The target is a PaaI family thioesterase from Fodinicurvata.

Target sequence: MTDSSKPPVSHDSTHETGAFGAHVGLQITSWELNRVELDLQVEAFHLNRGQVLHGGMTSTLADAACGYAGTHPDMPEGQRQAVTLSLNVQFIEPGQPGRRITAIGEKVGGGRSIFFSRCDVRDESGALLAQAEGTFRYVG

Starting binder sequence: DDDDDDDLDLEELGPAGGFILQARRQVKYVLRQIDDPEDRRLVVRHSHRVFERRAQRAFSREGAAAFERVFIRKTDALLQ

Computed backbone of the complex, before any changes:
């Protein structure tokens, strides 16, 4: 391995996830072609009235992970944006306050104008909190 | 217009029939947003894999097999 003269790509900037992502605390911790990892530190404002992670927050994480998996900056076609056409989320176990959760998104197929992704959401103990799949359309 | 997909062999399938109805409506909704014929076929094929797995987790072996046959037929029809 040669010493790199290029600075590494920053993957811990909260601005990569837009204003909403930054506000709720989504962080991209790894981004490769067809695969992304997103983290969320579960804080009090993420909780529902039952004091577990709001299902909408879990779904937000899954939607972002699925979408970013198909929109990597270094795609051979040039980076593209996408919109969600469908997202299906199965909630398996509630997220707990104070834990860090990770969504791993993977692009698993696609065509000229669409792609399909899958996502597992886990907490730091390895417990599976949710599974998702989505269909996305490239825009532009 | 095929919005009458509520037609009703599906009631004979019990909970699997309701699941088929919802799953097909989702696929139809996605397809309305896609023009490219090959992409439309990819969506339908992908849906078969996704919803087959869900049916296998939710229903008996016989119920999941019935789901698969009916769902494939109903979603392939959306491409016509």
């Amino acid at each position: 391995m040669t010493d790199s003269s290029k600075p590494p790509v920053s993957h811990d900037s909260t601005h990569e996830t837009g204003a909403f992502g930054a506000h709720v605390g989504l962080q991209i911790t790894s981004w490769e072609l067809n695969r992304v990892e997103l983290d969320l530190q579960v804080e009090a404002f993420h909780l529902n009235r039952g004091q577990v992670l709001h299902g909408g927050m879990t779904s937000t994480l899954a939607d972002a992970a699925c979408g970013y998996a198909g929109t990597h900056p270094d795609m051979p076609e040039g980076q593209r944006q996408a919109v969600t056409l469908s997202l299906n989320v199965q909630f398996i176990e509630p997220g707990q306050p104070g834990r860090r959760i990770t969504a791993i998104g993977e692009k698993v197929g696609g065509g000229r104008s669409i792609f399909f992704s899958r996502c597992d959401v886990r907490d730091e103990s390895g417990a599976l909190l949710a599974q998702a799949e989505g269909t996305f359309r490239y825009v532009g | 217009d095929d919005d009458d997909d509520d037609d009703l062999d599906l009631e004979e399938l019990g909970p699997a029939g309701g699941f088929i109805l919802q799953a097909r409506r989702q696929v139809k909704y996605v397809l309305r947003q896609i023009d490219d014929p090959e992409d439309r076929r990819l969506v339908v094929r992908h849906s078969h894999r996704v919803f087959e797995r869900r049916a296998q987790r939710a229903f008996s072996r016989e119920g999941a097999a019935a789901f698969e046959r009916v769902f494939i037929r109903k979603t392939d029809a959306l491409l016509q």

Every structure and effect described here is a computed prediction, and none rests on a binding measurement.

## Ile34Leu and Arg57Lys

What do two conservative binder mutations, Ile34Leu and Arg57Lys, do? Ile34, in a loop, rests against target Leu85 and Ile114, while Arg57 in helix 2 grazes target Gln90 and Gln131.

Predicted affinity falls, so the starting design remains the baseline. Leu34 keeps only Ile114, and Lys57 only brushes Gln131. Leucine's different branching may fit less well, although either mutation could be responsible.

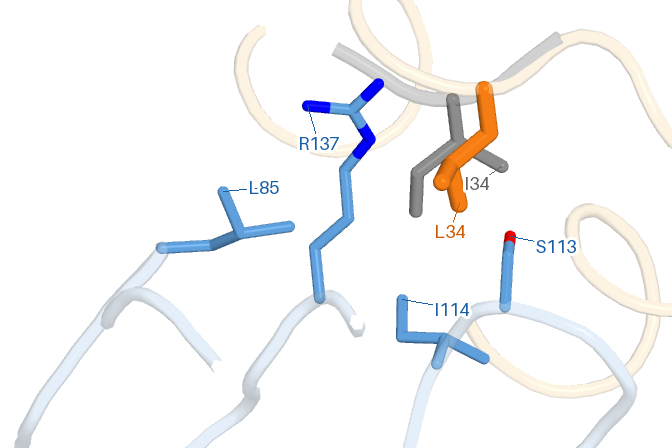
Ile34Leu is shown with the old side chain in gray, the new one in orange, and target Leu85, Ser113, Ile114 and Arg137 in blue. These views use one predicted model apiece and draw its polar contacts as dashes; the text follows the consensus of the predictions, so the two can differ.

## Gly63Asp

How does Gly63Asp fare at a helix 3 position with no stable target contact?

It is predicted to be neutral and is not kept. Binder Leu42 gains a contact with target Ile114, but Asp63 itself engages nothing on the target, which probably explains the tolerance.

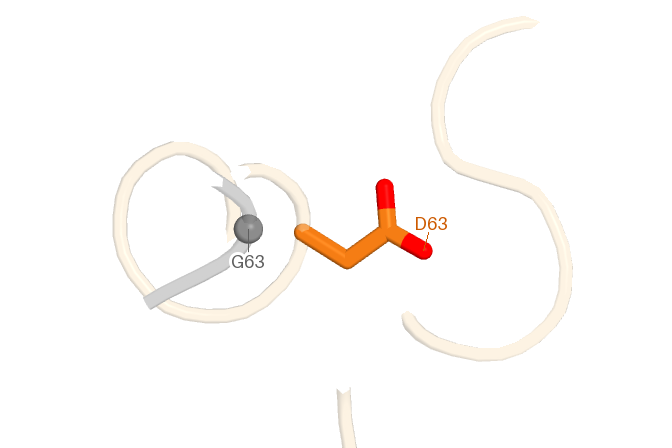
Gly63Asp is shown, with no target residue near enough to draw.

## Ser47Asn

Ser47 in helix 2 also lacks a lasting target contact, so what comes of Ser47Asn?

Predicted affinity holds about level, and the baseline stays. Asn47 finds no target partner either, so the exchange of polar side chains seems to matter little.

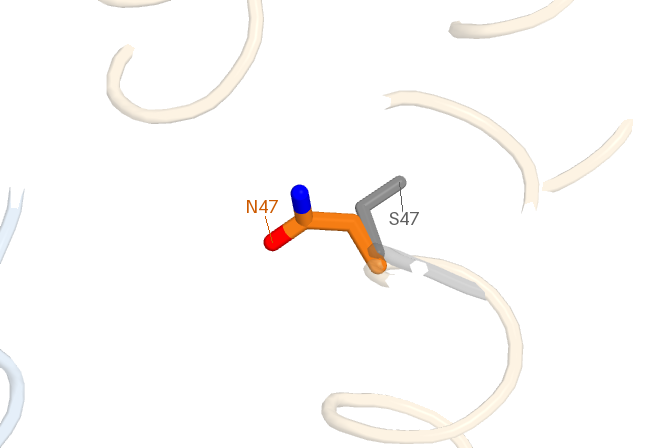
Ser47Asn appears without target residues, as none lies close enough.

## Val30Ser and Asp39Ser

What happens with Val30Ser and Asp39Ser? Val30 in helix 1 touches target Leu85. Asp39 in helix 2 nestles against target Gly111, Arg112 and Ile114, hydrogen bonding to Ser113 and to the backbone of Arg112 and Ser113.

The pair is predicted to be strongly deleterious, and the binder can no longer be placed reliably. Serine probably replaces neither valine's nonpolar surface nor aspartate's hold on the target loop, though the two effects cannot be separated.

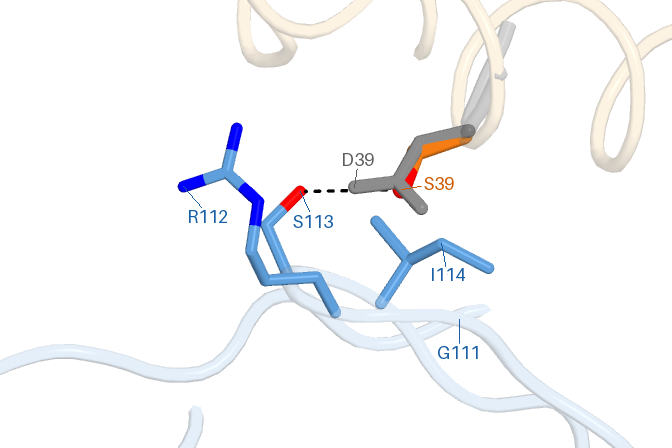
Asp39Ser is shown beside target Gly111, Arg112, Ser113 and Ile114.

## Asp36Phe and Leu42Phe

How do Asp36Phe and Leu42Phe affect the binder? Its loop residue Asp36 forms a salt bridge with target Arg112, and Leu42 in helix 2 leans on target Phe116.

Predicted affinity falls sharply, and the variant is dropped. No dependable binding arrangement emerges. Phenylalanine cannot form the salt bridge, and a ring at position 42 may crowd the target; either could be the cause.

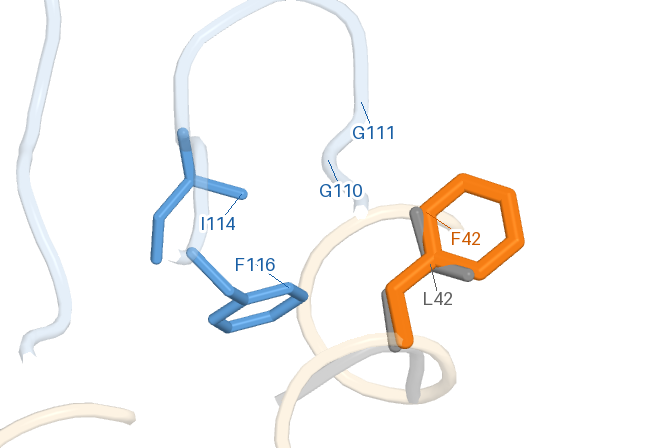
Leu42Phe is shown with target Gly110, Gly111, Ile114 and Phe116.

## Ala58Leu

What follows from Ala58Leu, which enlarges a helix 2 residue with no consistent target contact?

The prediction is neutral, so alanine stays. Binder Arg54 gains a hydrogen bond to target Asn88, but Leu58's extra bulk apparently finds no target surface to cover.

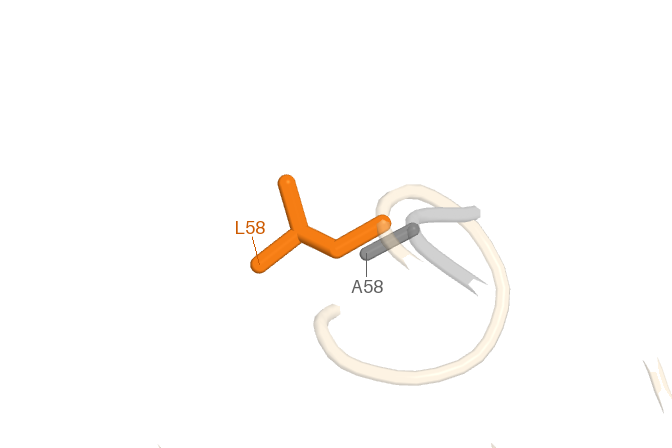
Ala58Leu is shown, with no target residue within drawing range.

## Arg54Ile

Arg54 in helix 2 lies against target Asn88, so what does Arg54Ile change?

Predicted affinity rises, and this variant becomes the baseline. Ile54 settles against target Gln90, and binder Arg53 gains a salt bridge with target Glu133. A compact nonpolar side chain may suit this strand surface while letting the neighboring arginine reach its partner.

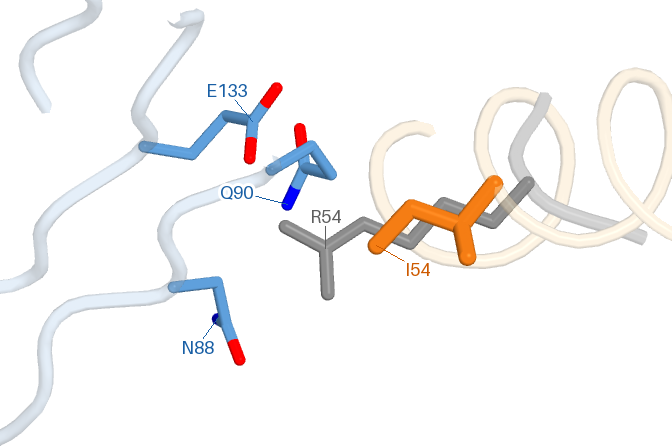
Arg54Ile is shown with target Asn88, Gln90 and Glu133.

## Ser47Asn and Phe51His

What if Ser47Asn is paired with Phe51His in helix 2? Ser47 has no regular target partner, and Phe51 only skims target Asn88.

A large fall in predicted affinity rules the pair out. Neither new residue holds a target contact. Ser47Asn alone is neutral on the earlier baseline, so suspicion rests on Phe51His: the more hydrophobic phenyl ring may support the packing around it.

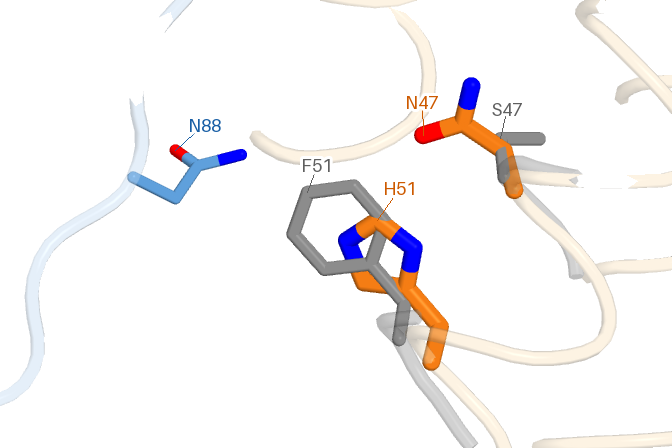
Phe51His and Ser47Asn are shown with target Asn88.

## Val43Ala

What is the effect of Val43Ala, which trims a helix 2 residue touching target Phe116?

It is predicted to be neutral, and valine is retained. Ala43 still reaches Phe116, perhaps explaining the tolerance, and binder Arg53 adds a hydrogen bond to target Gln131.

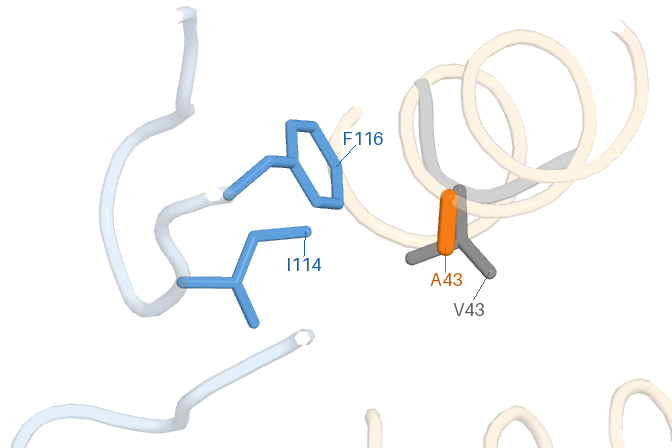
Val43Ala is shown next to target Ile114 and Phe116.

## Val50Leu

How does Val50Leu play out where helix 2 meets target Glu133?

The mutation is predicted to be deleterious and is set aside. Leu50 keeps valine's contact with Glu133, but binder Ile54 loses target Gln90. The longer side chain may disturb the fit one helical turn away.

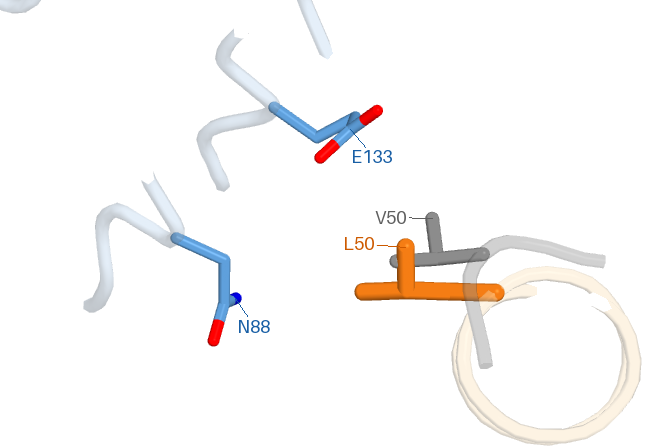
Val50Leu is shown with target Asn88 and Glu133.

## Ile20Pro and Phe51Tyr

What about Ile20Pro with Phe51Tyr? Ile20 in helix 1 makes no persistent target contact, while Phe51 lightly touches target Asn88.

Predicted affinity falls steeply, leaving the baseline unchanged. Tyr51 hydrogen bonds to Asn88, while binder Gln26 loses its own bond to that residue and gains one to the backbone of target Leu85. Pro20 stays off the target but may distort its helix. Either that or the rearranged bonds could account for the loss.

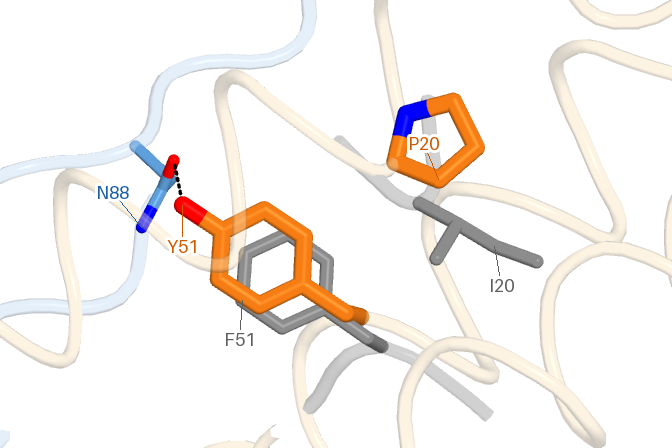
Phe51Tyr and Ile20Pro are shown with target Asn88.

## Gln26Gly and His46Ala

How does the binder respond to Gln26Gly and His46Ala? Gln26 in helix 1 sits against target Ser86 and hydrogen bonds to target Asn88; His46 in helix 2 meets target Phe116.

This variant is predicted to be strongly deleterious and is discarded. Ala46 still touches Phe116, but Gly26 loses both contacts. The missing glutamine is a plausible cause, though a more flexible helix or the loss of the histidine ring may contribute.

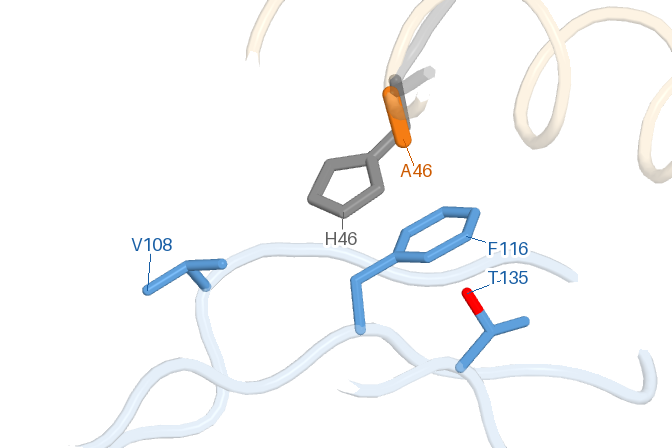
His46Ala is shown with target Val108, Phe116 and Thr135.

## Gln26Arg

What does Gln26Arg alone do at this contact with target Ser86 and Asn88?

Predicted affinity falls a long way, so glutamine stays. Arg26 hydrogen bonds to both residues but no longer lies snugly against Ser86, and binder Ile54 loses target Gln90. The longer, charged side chain may make its bonds at the expense of the wider fit.

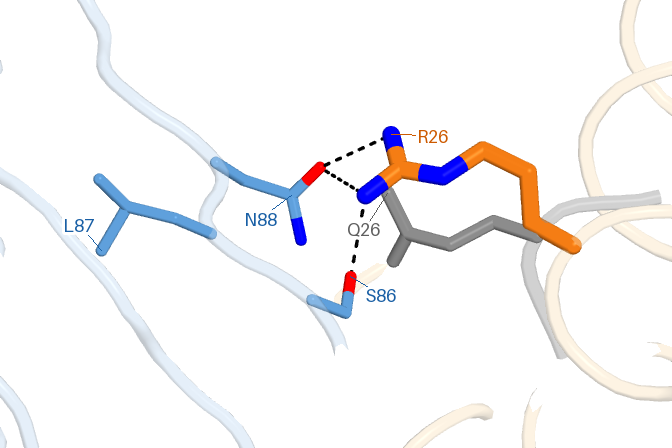
Gln26Arg is shown beside target Ser86, Leu87 and Asn88.

## Gln26Glu and Arg57Phe

Where do Gln26Glu and Arg57Phe lead? In the baseline, Gln26 engages target Ser86 and Asn88, and Arg57 rests on target Ile92.

Together they are predicted to be deleterious, and neither is kept. Glu26 preserves glutamine's contacts and adds a hydrogen bond to Ser86, while Phe57 has no stable target partner. Partly burying a negative charge may be costly, but the contacts do not settle the cause.

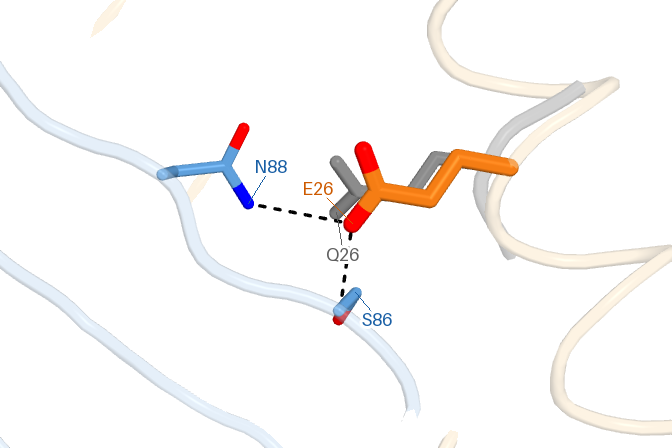
Gln26Glu is shown with target Ser86 and Asn88.

## Val43Ile and Arg57Ser

What results from Val43Ile and Arg57Ser, given that Val43 touches target Phe116 and Arg57 touches target Ile92?

Predicted affinity rises, and both mutations enter the baseline. Ile43 spans target Ile114 and Phe116, binder Ile34 gains a contact with target Arg137, and Ser57 lets go of the target. Fuller coverage of the hydrophobic patch is a likely reason, although neither mutation is tested alone.

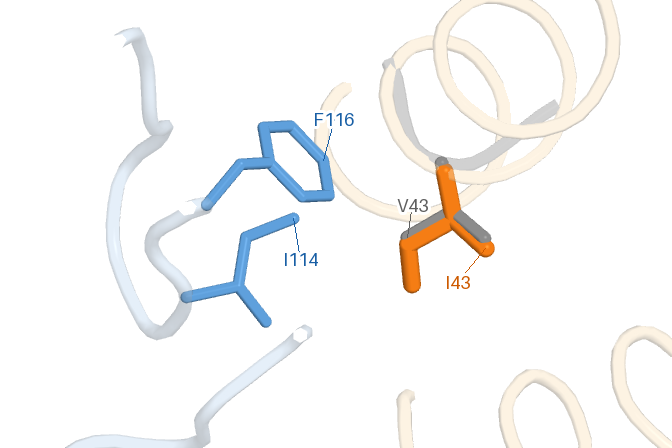
Val43Ile is shown against target Ile114 and Phe116.

## Ser47Asn and Phe51His revisited

How do Ser47Asn and Phe51His behave on this baseline, where Ser47 still lacks a target partner but Phe51 now rests against target Asn88?

The pair is again predicted to be deleterious, though less severely, and is not adopted. Asn47 remains unengaged and His51 only grazes Asn88, suggesting that phenylalanine fills this space better.

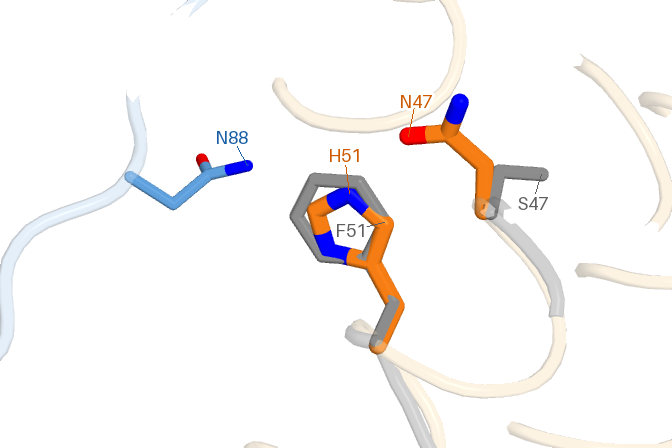
Phe51His and Ser47Asn are drawn alongside target Asn88.

## What the target asks of a binder

The best design carries Val43Ile, Arg54Ile and Arg57Ser. Its predicted affinity is far above that of the start, and its interface is modelled with confidence.

Final binder sequence: DDDDDDDLDLEELGPAGGFILQARRQVKYVLRQIDDPEDRRLIVRHSHRVFERIAQSAFSREGAAAFERVFIRKTDALLQ

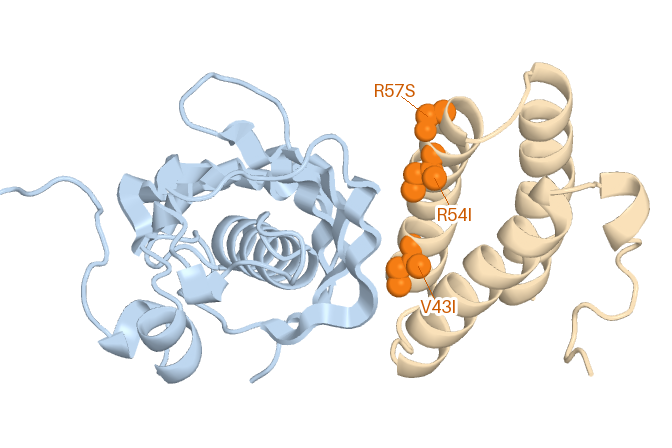
The final complex is shown with the target in pale blue, the binder in pale orange, and side chains that differ from the start as orange spheres.

The predictions favor close packing over target Leu85, Ile114 and Phe116, supplied by the binder's aliphatic Val30, Ile34, Leu42 and Ile43 together with Gln33 and His46. They also favor keeping binder Asp36 and Asp39 at the target loop bearing Arg112 and Ser113, although the evidence for both comes from paired mutations.

Along the target's polar strands, the preferred binder has an uncharged glutamine at 26 for Ser86 and Asn88, a compact valine at 50 and an arginine at 53 for Glu133, phenylalanine at 51 for Asn88, and isoleucine at 54 for Gln90. Binder position 57 need not touch the target, and the single mutations at 47, 58 and 63 make little difference.

The predictions argue against arginine at binder position 26 and leucine at 50. With less certainty, they disfavor glycine or glutamate at 26, histidine or tyrosine at 51, and proline within helix 1. An added hydrogen bond is not enough by itself to raise predicted affinity; side chains that preserve their neighbors' fit appear to matter more.